Scientist: The target is a UBP-type domain-containing protein.

Target sequence: MSDDRAPADRWTVAADGGRPEGRTCSHTERAADGLGAFDGRGCEECVAAGSTWVHLRMCLVCGHVGCCDSSRGAHATAHYERSGHPLVRSVEPGETWAWCYTDEVFLLPAGP

Starting minibinder: QRQQLTPQQQAAFRRIVLKQFARFGSESRELMRRVRREFRREFGIDNLHVYRRDPNNYYPYDAYIEN

Predicted complex (target, then binder):
Amino acid sequence: MSDDRAPADRWTVAADGGRPEGRTCSHTERAADGLGAFDGRGCEECVAAGSTWVHLRMCLVCGHVGCCDSSRGAHATAHYERSGHPLVRSVEPGETWAWCYTDEVFLLPAGP
Amino acid sequence: QRQQLTPQQQAAFRRIVLKQFARFGSESRELMRRVRREFRREFGIDNLHVYRRDPNNYYPYDAYIEN
Repeated sequence: MSDDRAPADRWTVAADGGRPEGRTCSHTERAADGLGAFDGRGCEECVAAGSTWVHLRMCLVCGHVGCCDSSRGAHATAHYERSGHPLVRSVEPGETWAWCYTDEVFLLPAGP
Repeated sequence: QRQQLTPQQQAAFRRIVLKQFARFGSESRELMRRVRREFRREFGIDNLHVYRRDPNNYYPYDAYIEN
């Protein structure tokens, strides 16, 4: 049963996880299947307000795209605070990591 | 003189790097500045040297104390 997760058990806590003493994440199962590849859209709230962003994050629960905390709106964090959805991934070019807000750990794609 | 971080310092460094990276962004110069600031706040150390261990990878940062 320990290997019974979805085929691409998509996220594991990075080896150092931010805390080398074997931190875990109890929220990785919240990541939805079927969100697909990022399509290049901007921060939803920034687009609606005519604002700009620095970096983008995509919610792994629902696909919301929001801006990072260096951005004026910090909309990815605001989305977490409003929805409770604990997981985001970077959608910046070349970045494959995710973050759990609730457990405060860094996630990497599971190896093959 | 380069001094390795203690296990406690290493754990804090990785926690700080990853949280700052995830929350604020990946721009290396600004990230290193934020990391040094937070490490000084937690340990009182002003001479943390932070670097990318692999220049072809956006993630693996490392550090030592430069005396």

Colleague: All the structures and binding outcomes here are predicted from modelled complexes, not measured.

Scientist: Should I prioritize Y59->D when choosing which binders to make? The binder's Y59 sits in a loop, against target F106.

Colleague: No, deprioritize it; predicted binding falls, and the starting design remains the parent. The variant cannot be placed reliably on the target, so its contacts are unknown. A charged aspartate is probably a poor partner for that phenylalanine.

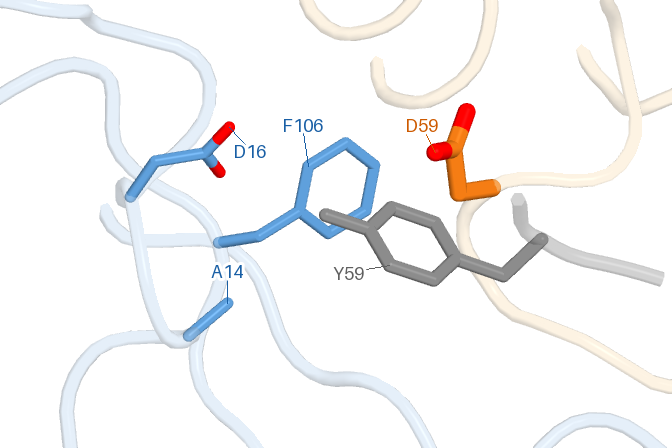
Y59->D near target A14, D16 and F106, with the old side chain gray, the new one orange and target residues blue. These views use one predicted model apiece and draw its polar contacts as dashes; the text counts only contacts that most of the models share.

Scientist: Is L18->T + E27->M bad news for binding? L18, in the binder's first helix, touches target G17 and F106, while loop residue E27 has no lasting contact.

Colleague: Yes, it is predicted to bind less well. T18 still reaches F106 but loses G17, M27 finds no partner, and binder Y58 loses its hydrogen bonds to target T96. The smaller, more polar threonine may cover this patch poorly, though neither substitution is tested alone.

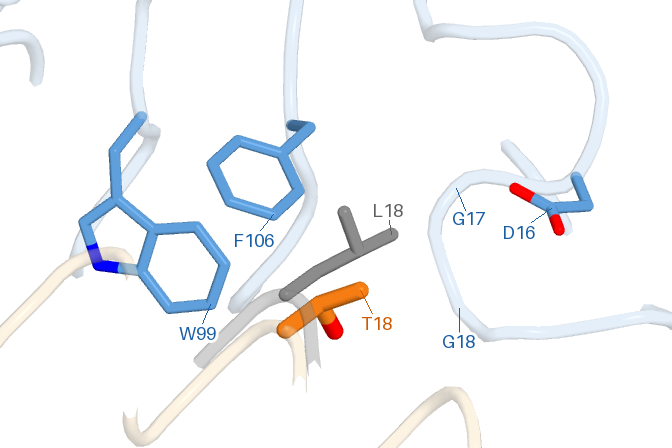
L18->T beside target G17, W99 and F106.

Scientist: How does R14->Q + F21->H + A22->V + Y59->F compare with the parent? In the first helix, R14 forms a salt bridge with target D16, F21 touches target W97 and F106, and A22 nestles against target W97 and W99, its backbone hydrogen-bonded to target R57. Y59 meets F106.

Colleague: It falls far short in predicted affinity, with no dependable binding arrangement. Losing the salt bridge, making position 21 polar or crowding the tryptophans with valine could each contribute.

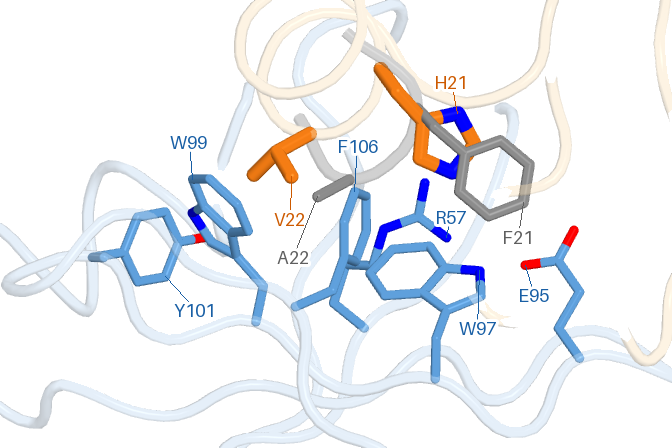
A22->V and F21->H among target R57, W97, W99 and F106.

Scientist: Should I prioritize A12->I + F24->Y + P60->S + I65->L? Only F24, ending the first helix, has steady contacts: it touches target D69, and its backbone hydrogen-bonds to target S70.

Colleague: Yes; predicted binding rises, and this becomes the parent. Y24 keeps those contacts, while I12 in the helix, S60 in a loop and L65 in a strand have no steady partners. Elsewhere, binder Y59 gains target L108, binder A11 loses target P20, and binder R15 approaches the like-charged target R23. These mixed changes do not clearly explain the gain.

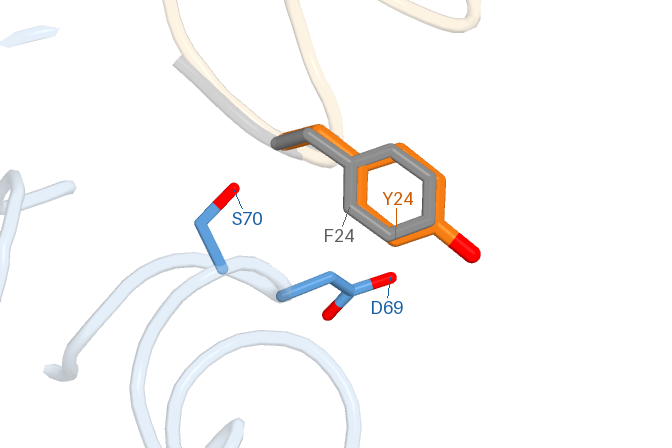
F24->Y next to target D69 and S70.

Scientist: Is E27->K + Y58->P bad news? E27 is still unengaged, and loop residue Y58 touches target E95 and W97 and hydrogen-bonds to the backbone of target T96.

Colleague: No, it's good news for predicted binding, and both substitutions carry forward. K27 reaches target V54, P58 rests on target F106, and binder R23 gains target W99. Binder K19 loses its salt bridge to target E104, and binder Y59 leaves F106. Proline may stiffen its loop while offering a nonpolar surface, but its effect cannot be separated from the lysine's.

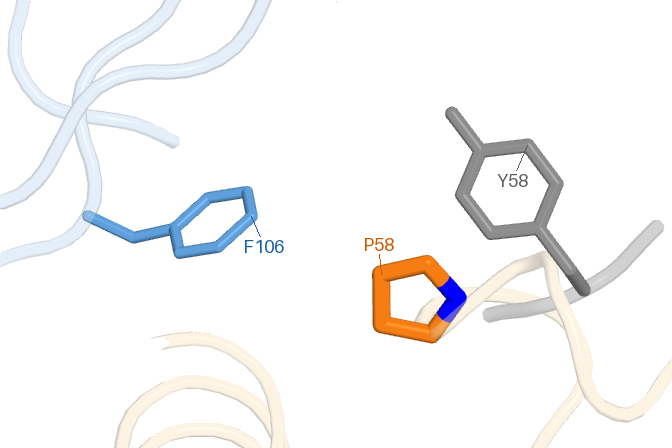
Y58->P near target F106, with the old binder superimposed on the new pose.

Scientist: How does R23->Y compare with the parent? The binder's R23, in the first helix, lies against target W99 and Y101 and holds target D69 through a salt bridge and a backbone-to-backbone hydrogen bond.

Colleague: Its computed affinity falls far short, and no reliable complex emerges. Arginine seems to suit this site because its long chain can lie along aromatic rings while its positive tip pairs with aspartate. Tyrosine cannot supply that charge.

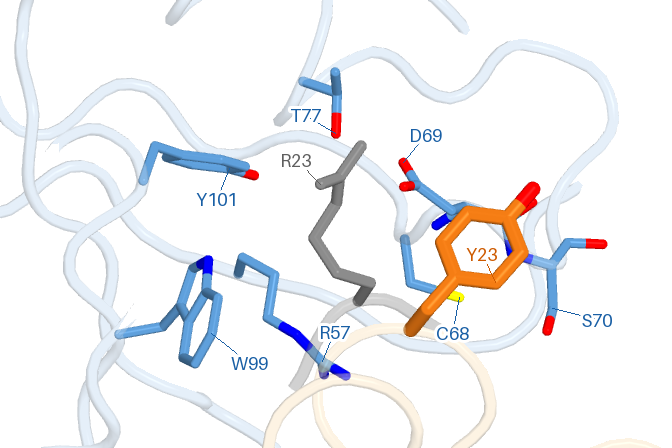
R23->Y overlaid on the parent's pose, near target D69, W99 and Y101.

Scientist: Should I prioritize Q10->T + R14->H + R15->I + P58->W? Along the first helix, Q10 has no steady partner, R14 touches target D16, and R15 sits against target R23. P58 touches target F106.

Colleague: No; predicted binding falls sharply, and the binder's placement becomes uncertain. Histidine may suit the acidic D16 less well, or tryptophan may be too bulky for the loop, but the cause is unresolved.

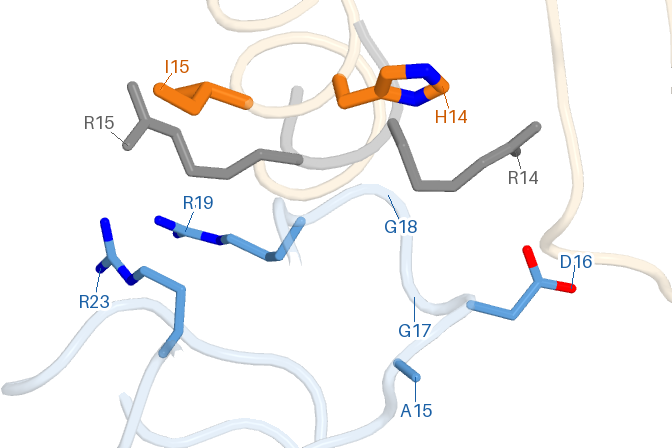
R15->I and R14->H near target D16, R19 and R23.

Scientist: Is R15->W alone bad news? It replaces that same arginine beside target R23.

Colleague: No, it's good news: modelled binding improves, and W15 joins the parent. It lies against target G18, R19 and E104 and hydrogen-bonds to the E104 backbone. Binder A11 and I12 now reach target P20, and I12 also meets R19, although binder F21 loses target F106. The likely benefit is trading repulsion between positive charges for a broad ring that covers the target's loop and can donate a hydrogen bond.

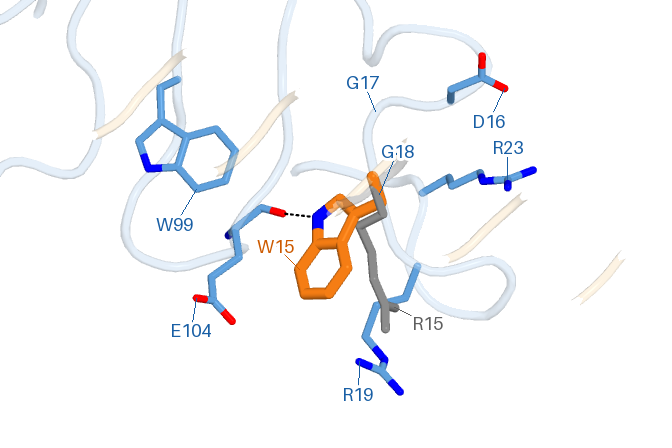
R15->W among target G18, R19, R23 and E104.

Scientist: How does R14->Q + E42->R compare with this parent? R14 touches target D16, and E42, in the second helix, forms a salt bridge with target R19.

Colleague: It falls far short in predicted affinity. Q14 still touches D16, but R42 puts a positive charge beside R19, and binder I12 loses its contact with that arginine. Turning attraction into repulsion is a plausible cause, though removing the charge at position 14 may also matter.

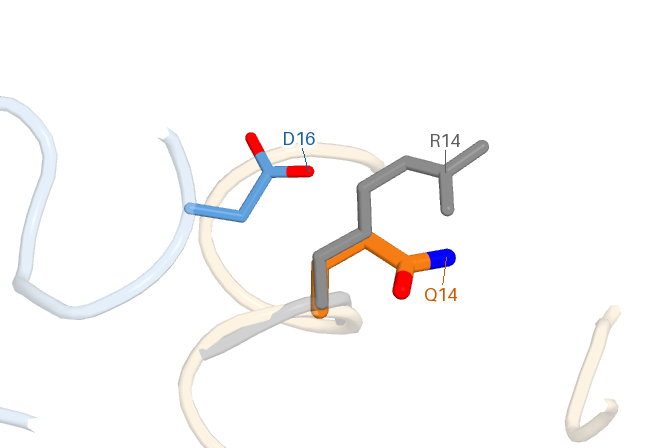
R14->Q beside target D16.

Scientist: Should I prioritize W15->Y + F21->I + A22->M + Y24->R? On the target, W15 contacts G18, R19 and E104; F21 meets E95 and W97; A22 meets W97, W99 and F106; and Y24 engages D69 and S70.

Colleague: No, deprioritize it; expected binding drops steeply. The model gives no trustworthy arrangement to inspect. Much of the helix's binding face changes together, and methionine may not fit where alanine sat among the aromatic rings.

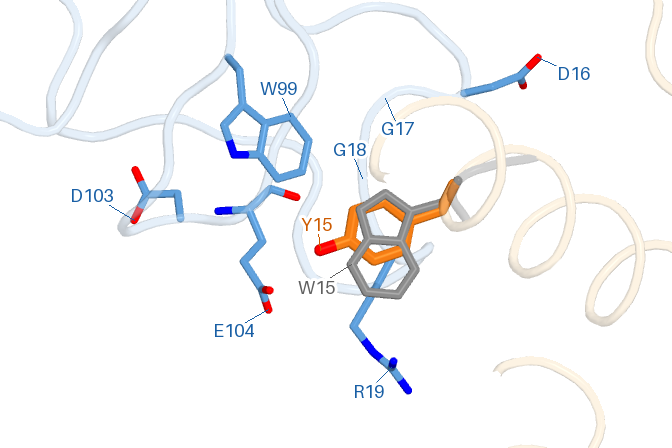
W15->Y overlaid on the parent's pose, near target G18, R19 and E104.

Scientist: Is W15->I + L18->N + A22->M + Y24->T bad news? W15, A22 and Y24 have the partners just described, and L18 touches target D16 and F106.

Colleague: Yes, very bad news for predicted binding, and the new contacts cannot be assigned. Isoleucine lacks tryptophan's side-chain hydrogen-bond donor, asparagine brings polarity toward F106, and methionine again enlarges position 22. Any of these might hurt.

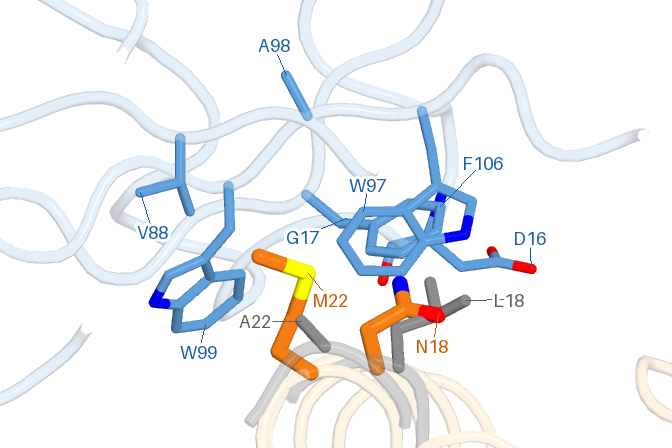
A22->M and L18->N overlaid on the parent's pose, near target D16, W97, W99 and F106.

Scientist: How does W15->R + Y24->H + K27->D + E42->R compare? In the parent, W15 and E42 both engage target R19, Y24 lies by target D69, and K27 now touches target H55.

Colleague: Its modelled affinity is far below the parent's. R15 sits near the positive target residues R19 and R23, D27 and R42 have no steady partners, and binder A11 and I12 lose their hold. H24 keeps D69 and hydrogen-bonds to target H55 and S70, but that apparently cannot offset the renewed repulsion and lost contacts.

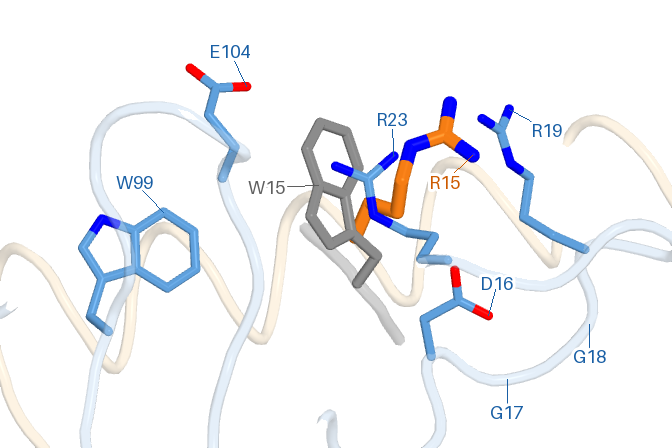
W15->R among target G18, R19, R23 and E104.

Scientist: Should I prioritize F21->H alone? F21 leans on target E95 and W97, and its backbone hydrogen-bonds to target R57.

Colleague: No; predicted binding falls. H21 keeps the backbone bond but loses both E95 and W97. This suggests that the larger, less polar phenyl ring matters here, and being aromatic is not enough.

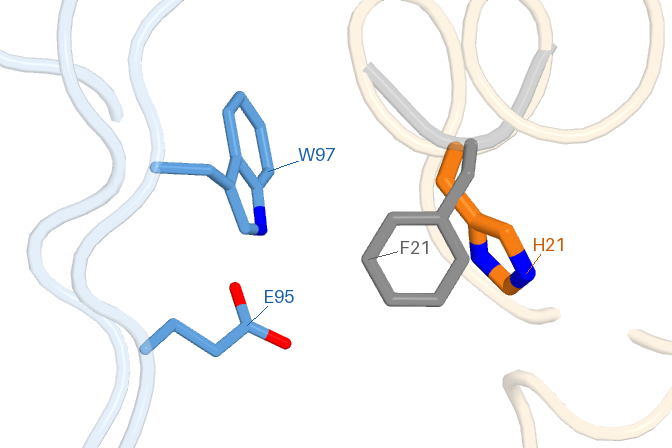
F21->H beside target E95 and W97.

Scientist: Is K19->V bad news? The binder's K19, in the first helix, rests against target W99.

Colleague: Yes, binding is expected to weaken. V19 still touches W99, but other binder residues lose target contacts: W15 its packing against E104, F21 against E95, and R23 against W99. Valine is short, branched near the backbone and less favorable in helices, so it may unsettle the helix's fit.

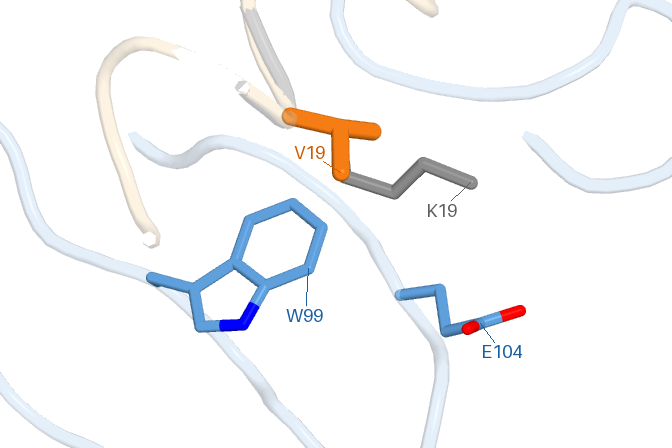
K19->V near target W99 and E104.

Scientist: How does L18->Y + F21->D compare with the parent? L18 meets target D16 and F106, and F21 meets target E95 and W97.

Colleague: It falls far short in computed affinity, without a well-defined complex. Aspartate would remove a ring from W97 and put negative charge near E95, while tyrosine might crowd position 18. Their shares of the loss are unknown.

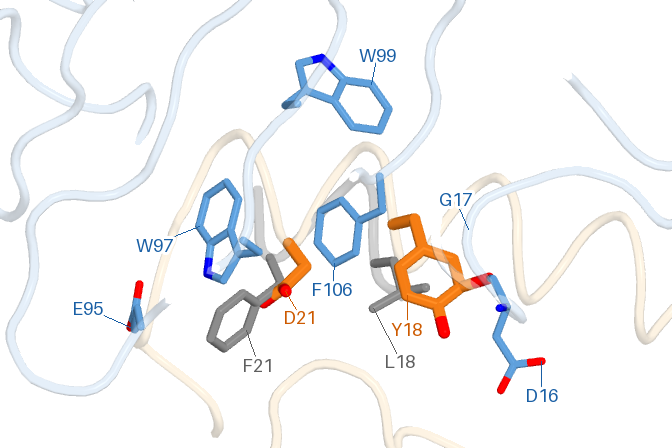
L18->Y and F21->D among target D16, E95, W97 and F106.

Scientist: Should I prioritize K19->F + F21->Y + K27->H + Y59->D? K19 touches target W99, F21 target E95 and W97, and K27 target H55. Y59 now only grazes target A14, F106 and L108.

Colleague: No; predicted binding falls heavily, and where the binder sits is unclear. Y59->D was unfavorable alone in the starting design and may contribute again, as may the changed shapes beside the tryptophans.

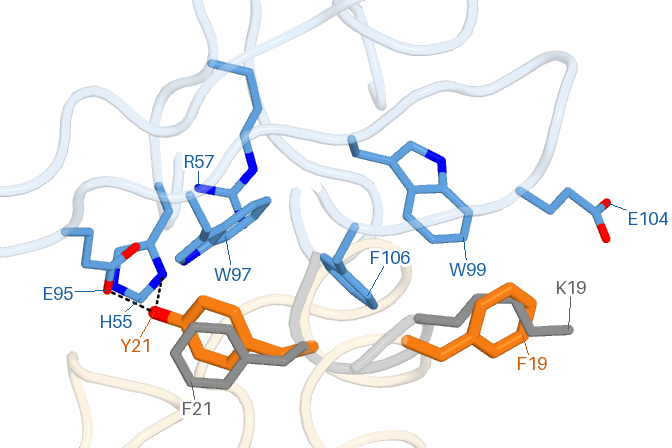
F21->Y and K19->F near target E95, W97, W99 and E104.

Scientist: Is K27->T bad news? It replaces the loop lysine that touches target H55.

Colleague: No, neither good nor bad; predicted binding is about the same, and the parent keeps K27. T27 has no steady partner, and binder F21 loses target E95, so the H55 contact appears to add little.

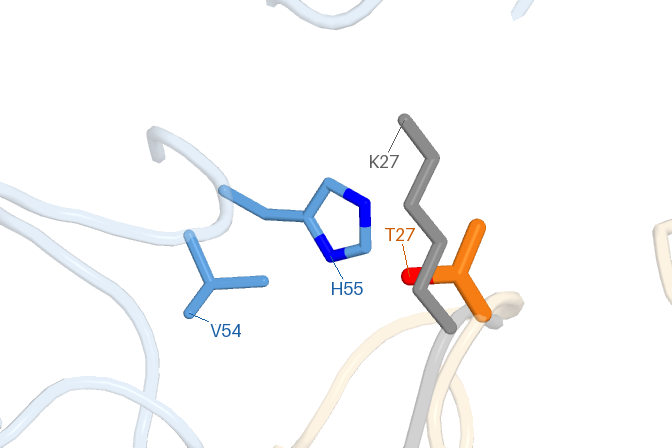
K27->T beside target V54 and H55.

Scientist: Which design comes out best overall?

Colleague: The one carrying A12->I + R15->W + F24->Y + E27->K + Y58->P + P60->S + I65->L. It is predicted to bind far better than the start, and its interface is modelled with confidence.

Final sequence: QRQQLTPQQQAIFRWIVLKQFARYGSKSRELMRRVRREFRREFGIDNLHVYRRDPNNPYSYDAYLEN

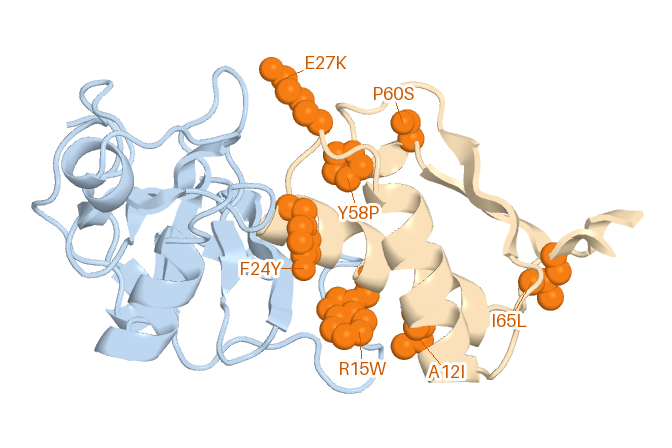
The whole final complex, with the target pale blue, the binder pale orange and side chains that differ from the start as orange spheres.

Scientist: What does this target want from a binder?

Colleague: The predictions favor a first helix that covers the target's aromatic W97, W99 and F106. That means nonpolar leucine at binder position 18, lysine over valine at 19, phenylalanine at 21 and probably a small alanine at 22, although 18 and 22 only changed alongside other positions. The binder's backbone from 21 to 24 adds hydrogen bonds to target R57, D69 and S70.

Around that core, they favor arginine at binder position 23 to pair with target D69, and tryptophan at 15 to span target G18, R19 and E104, with binder I12 nearby against target R19 and P20. Keeping binder R14 by target D16 and binder E42 by target R19 also looks useful, while position 27 accepts lysine or threonine.

They disfavor positive charge facing target R19 and R23, polar or acidic replacements against the aromatic patch, and, more tentatively, extra bulk at binder position 22.